# Fitting a nanobody to a glycine-rich patch on a DUF306 protein

How does a binder grip a surface with so few side chains to hold? This site, on a DUF306 domain-containing protein from Prevotellaceae, consists mostly of strands, where glycines leave backbone exposed among a leucine, a tyrosine, small polar residues and two arginines.

Target sequence: MKKLFMPMCFAAVLTFFSACGTTGKALSSLDALNGEWKITQVEGQNLTAQPGEKEAFMGFDVKENRLYGCTGCNNLLGGLQADAKKHTISFGQTGSTRMMCENMETEQKVLGAMAKVEKYEISANGVMLLKAADGTTVMTLQKK

Starting nanobody: EVQLVESGGGLVQAGGSLRLSCVASGIDIENDLMAWYRQPPGNERDWVATILNELTLYADSVKGRFTVSRDNAKNTLYLQMNSLEPEDTATYYCWDEEYDIWGQGTLVTVSS

In silico complex, binder last:
């Protein structure tokens, strides 16, 4: 009687608890990364819309491993590789359209910072920090 | 010599389809970001679609109707244009970002 209830029931409970841990990792999976994020800061400086600029944003399509968005002037396309366990992110080869805008400074800041990105952190407030390898924040994003 | 040559343009009825080709020579387009642009008569050149490896991006005006693709073995970029509308009338250009080169264009005329 007591032998059946002790070991097998606790093993099943531990399996369920492991599934909860796996569910927690799935919730911290790439789903939180997915979507469109307004770029609010680059290397410690706030981005504000300049005359003639479009909204600078990054879109992450985790199903298609695709980065897209806008640098403030040109449309952006690139790869997306992320690891939700290590909180690492990289874009691989990226490129942009070829348009001329009155102010190209935002585009240059965005592209320059993107090249340094290796890590990410997402807060409950819908803020994402993109970070360099040494943990320095190079871009700050706000979920749109 | 390095060049891009577009072909496949012509006159087509609204609702019809065309497939444009952009053949590259003197360069290898594999892994390059490439794009299609179009210039309607009397207007500025507009972006249409971009491809990078297997990743694609489309202008809202053509999304769902146009498909960009690449055949690396033929060193050729394609634009499949379906459900054409008179507003799609333009000269279509291909562009390679790595080499910053344009083709000479191919004219597409969509009649009502």

Numbering runs sequentially along each chain, without an antibody scheme. All structures and binding changes here were computed, and none was measured.

At the start, the nanobody's CDR2 gathered around target L77, CDR1 reached target Q93 and G95, and CDR3 met target S96 and R98.

## Round 1: I51E and L55W

In the I51E/L55W variant, predicted recognition of the target was far poorer. Both positions lie in CDR2, where I51 had grazed target L77 and L55 had rested on target R66, L77 and G78. The variant had no reliable placement, so the new charge and the added bulk could not be judged separately.

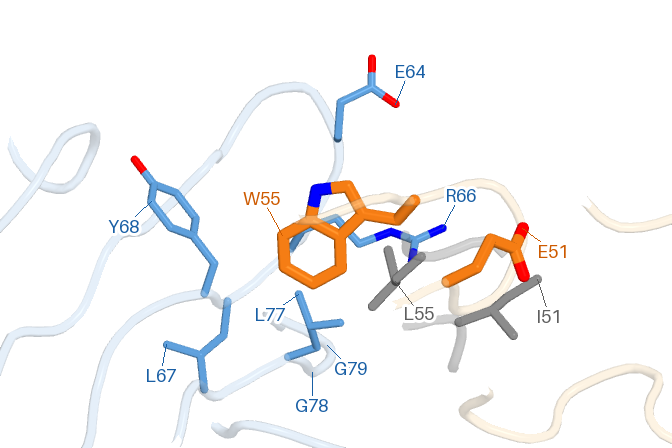
I51E and L55W near target R66, L77 and G78, with old side chains gray, new ones orange and target residues blue. Only one of the repeated predictions is pictured each time, with dashes for its possible hydrogen bonds; the description keeps to bonds found in a majority of the models.

## Round 2: L52P and D100G

With L52P and D100G, binding was likely to be much weaker. L52 in CDR2 had lain against target L77 and Q93, while D100 in CDR3 formed a salt bridge with target R98. Proline restricts the backbone and glycine removes the charge; either could explain why no convincing complex emerged.

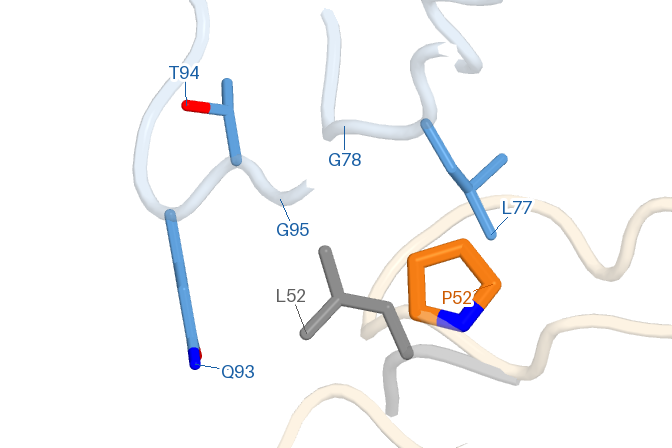
L52P overlaid on the earlier pose, beside target L77 and Q93.

## Round 3: L33F and L55W

The predicted affinity of the L33F/L55W variant came out far ahead of the starting design. In CDR1, L33 had covered only target G95, whereas F33 spread across G95, S96 and T97. W55 kept the leucine's contacts, added target N65 and G79, and hydrogen-bonded to the backbone of target E64.

Flat rings can lie close to glycine-rich backbone, which plausibly helped at both positions. The pair was carried forward, and the presence of W55 made I51E the likelier culprit in round 1.

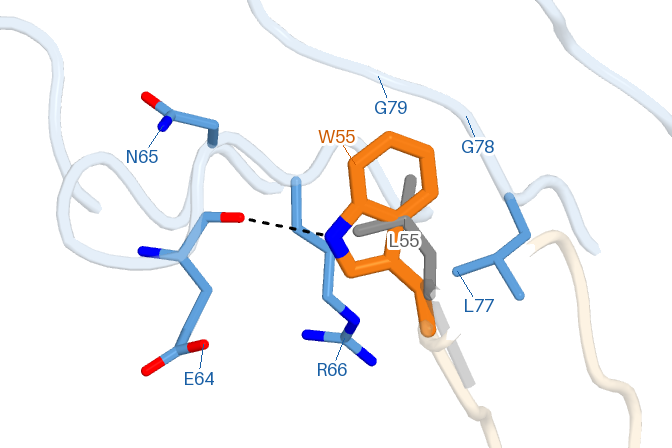
L55W among target E64, N65, R66 and L77 to G79.

## Round 4: F33P, E97K and D100V

Modelled recognition fell sharply with F33P, E97K and D100V, leaving no dependable pose. Proline removed the ring covering target G95 to T97. In CDR3, E97 had hydrogen-bonded to the backbone of target S96, and D100 had paired with target R98. Trading these acids for lysine and valine probably suited that arginine poorly.

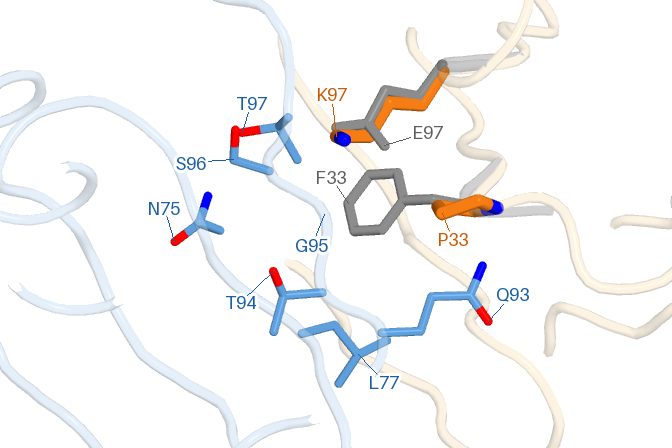
F33P and E97K overlaid on the earlier pose, near target G95 to T97.

## Round 5: F33W and I51K

Making F33W and I51K was expected to weaken binding greatly. Tryptophan may have been too large for the space F33 filled over target G95 to T97. Lysine also charged a hydrophobic position that had hardly contacted the target and may support the nanobody's fold. The model could not place this variant with confidence.

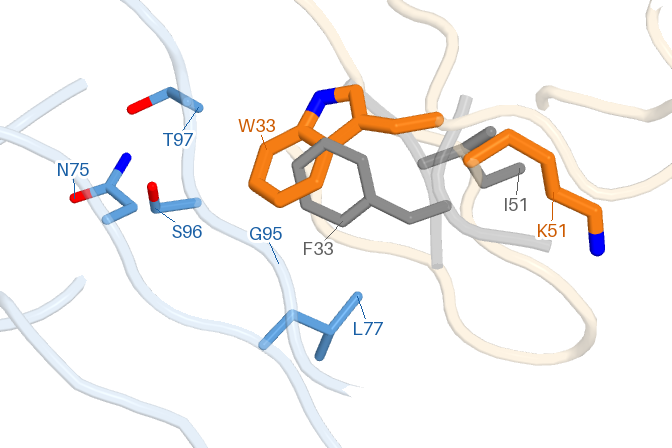
F33W and I51K with target L77 and G95 to T97.

## Round 6: F33W and L57F

For F33W with L57F, computed affinity fell far behind the best design so far. L57 in CDR2 had nestled against target Y68 and L77. Enlarging it along with F33 may have crowded the interface, though without a trustworthy pose that remained a guess.

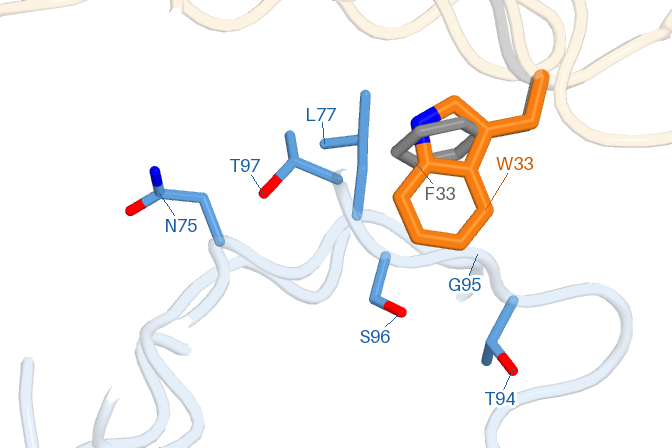
F33W overlaid on the earlier pose, facing target G95 to T97.

## Round 7: L57Q and D100G

The L57Q/D100G variant was predicted to recognize the target less well. Polar Q57 only brushed target Y68, L77 and their neighbors, and G100 gave up the salt bridge to target R98. Both losses could have contributed. A pose survived with D100G here, pointing toward L52P as the more disruptive mutation in round 2.

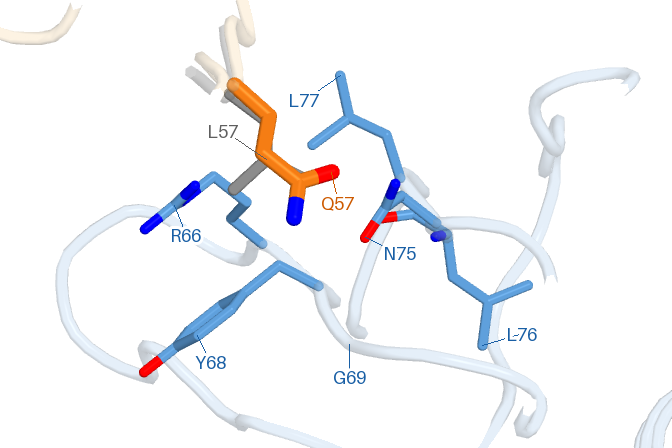
L57Q beside target Y68, N75 and L77.

## Round 8: T50S, L52F and D100E

With T50S, L52F and D100E, binding was likely to improve. F52 retained the leucine's contacts with target L77, Q93 and T94 and extended over G78 and G95, again putting a ring on glycines. In CDR2, S50 stayed as marginal as T50, while E100 preserved the salt bridge to target R98. Nanobody N31 lost its hydrogen bond to target Q93.

The broader ring offered the clearest explanation, though it was not tested alone. All three mutations were kept.

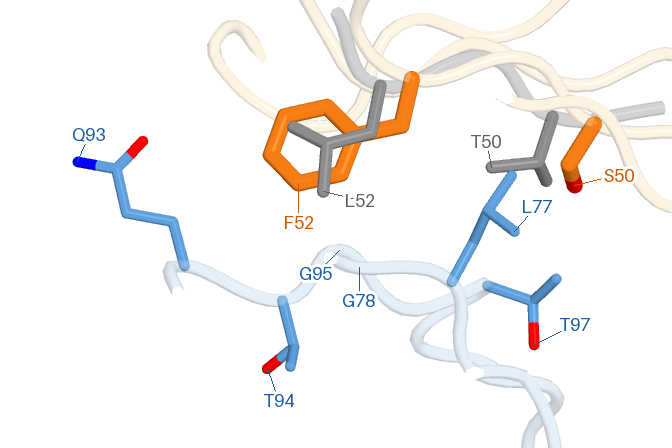
L52F and T50S with target L77, G78 and Q93 to G95.

## Round 9: S50Y and E100D

The modelled affinity of the S50Y/E100D variant came out ahead of the best design so far. Serine had scarcely reached the target, but Y50 leaned on target N75 and T97 and hydrogen-bonded to N75. The restored D100 touched target R98 without a salt bridge. Nanobody N53 and W55 gained hydrogen bonds to target Q93 and the N65 backbone, respectively, while framework residues Y37 and W47 lost contacts.

Filling the space at position 50 seemed to outweigh the losses, and both mutations were carried forward.

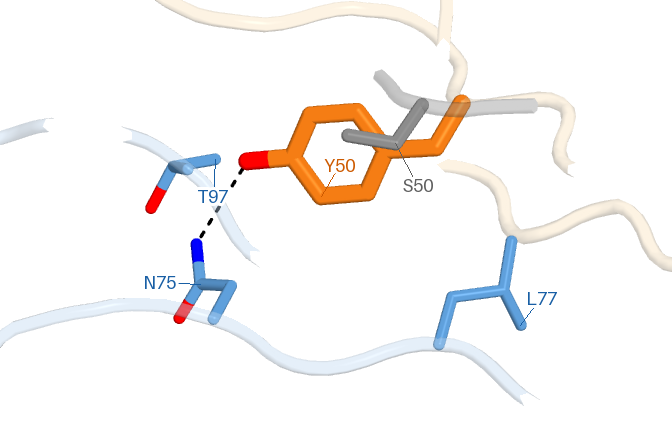
S50Y beside target N75, L77 and T97.

## Round 10: F33L and F52W

Predicted recognition was far poorer with F33L and F52W, and no credible complex formed. The two phenylalanines had shared target L77 and G95. Leucine had covered less at position 33 before, and tryptophan may have overfilled position 52.

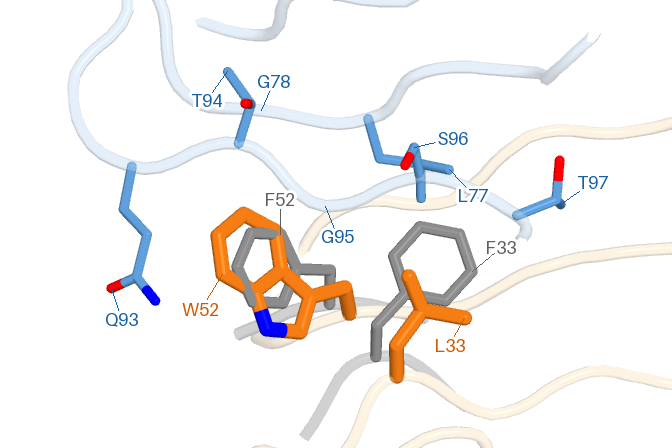
F33L and F52W around target L77 and Q93 to T97.

## Round 11: F52Q, W55S and L57F

Introducing F52Q, W55S and L57F was expected to reduce binding severely. Two rings spanning target L77 and G78 gave way to smaller polar groups, while the leucine against target Y68 grew. The placement became uncertain, plausibly because so much CDR2 packing changed at once.

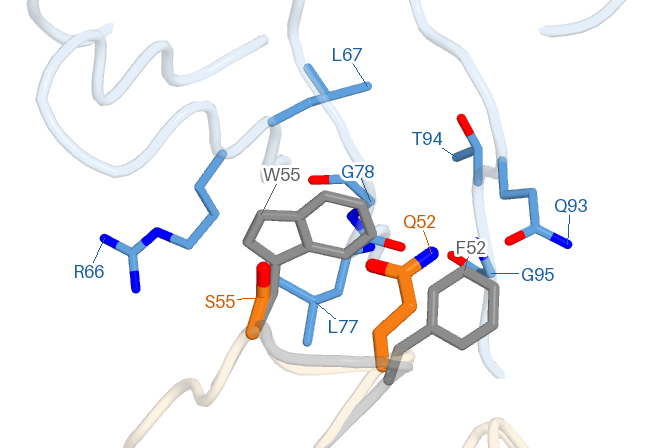
F52Q and W55S overlaid on the earlier pose, near target R66, L77 and G78.

## Round 12: F33I, Y50L and F52H

With F33I, Y50L and F52H, predicted affinity trailed the best design so far by a wide margin. I33 touched target Q93 and G95 but left L77, S96 and T97. L50 shifted to target L77 and S96, losing the hydrogen bond to N75. H52 gained one to the backbone of target L77 but no longer covered G78 or G95. That new bond apparently could not make up for the lost aromatic coverage.

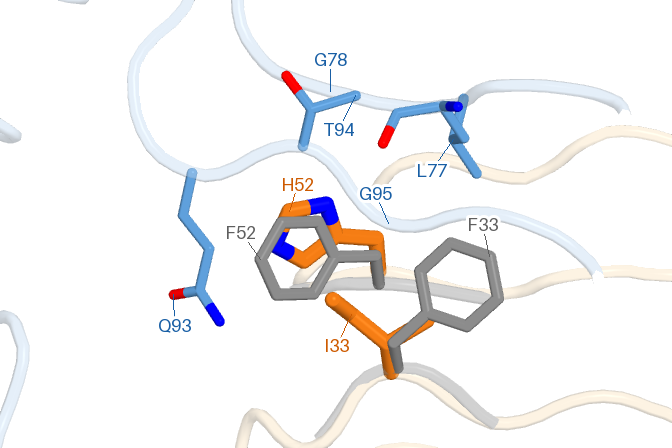
F33I and F52H near target L77 and Q93 to G95, with the old binder overlaid on the new pose.

## Round 13: T56P and W95L

The T56P/W95L variant showed much poorer recognition in the model. In CDR2, P56 kept the threonine's backbone hydrogen bond to target R66. In CDR3, W95 had lain against target T97 and R98, whereas L95 made no consistent contact. Losing that ring was the more visible cost, although proline may have disturbed CDR2, where F52 and W55 each lost a contact.

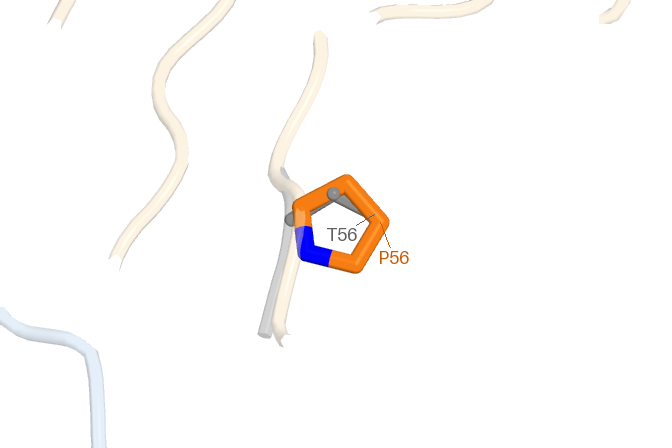
T56P with the old binder overlaid on the new pose and no target residue close enough to draw.

## Round 14: T56Y and E97Y

With T56Y and E97Y, binding was likely to be far weaker. By this stage, nanobody E97 held target R98 through packing, a backbone hydrogen bond and a salt bridge, the last of which tyrosine cannot supply. T56 had bonded to target R66 through backbone, and no reliable structure showed what its replacement did.

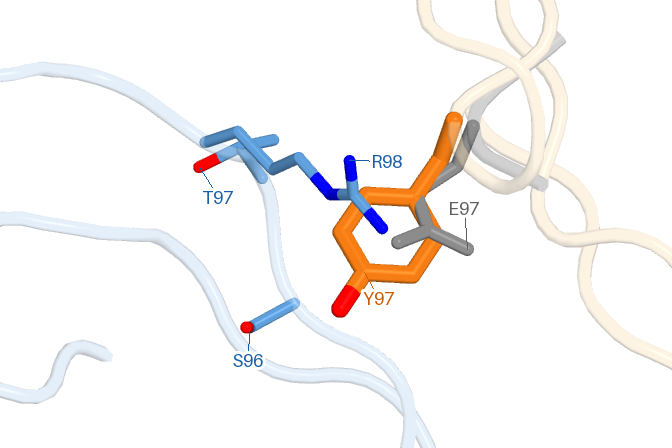
E97Y beside target S96, T97 and R98.

## Round 15: F33W and F52S

The computed affinity of the F33W/F52S variant came out far behind, with no well-defined pose. Serine removed the ring over target G78 and G95, and tryptophan enlarged the one over target S96 and T97. F33W had now accompanied three large predicted losses, though never on its own.

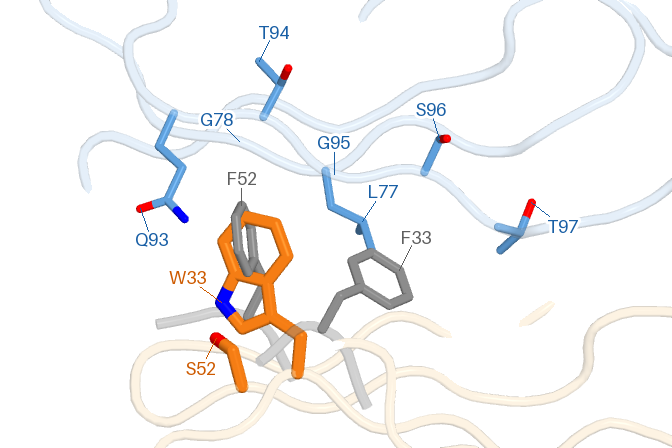
F33W and F52S with target L77, G78 and Q93 to T97.

## What this target wants

The best design came from round 9. It carried L33F, T50Y, L52F and L55W, had a confidently modelled interface and was predicted to bind far better than the start.

Final nanobody: EVQLVESGGGLVQAGGSLRLSCVASGIDIENDFMAWYRQPPGNERDWVAYIFNEWTLYADSVKGRFTVSRDNAKNTLYLQMNSLEPEDTATYYCWDEEYDIWGQGTLVTVSS

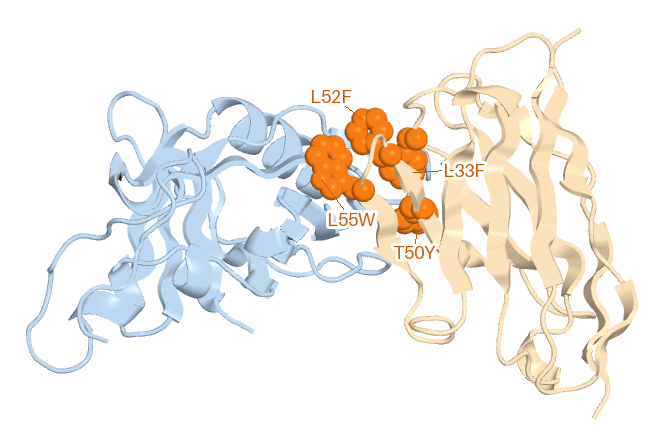
The final complex, with the target pale blue, the nanobody pale orange and side chains that differ from the start as orange spheres.

The predictions favor fitted aromatic rings over the target's glycine-rich strands: phenylalanine at nanobody positions 33 and 52 around target L77 and G95, tyrosine at 50 reaching target N75, and tryptophan at 55 covering target G78 and G79 while bonding to nearby backbone. They also favor keeping L57 against target Y68, and W95 with acidic residues at 97 and 100 around target R98.

They disfavor charge at nanobody position 51, smaller side chains or tryptophan at 33 and 52, proline at the contact positions tried, and stripping acids from CDR3. Because every round combined mutations, these preferences are inferences from the overall pattern.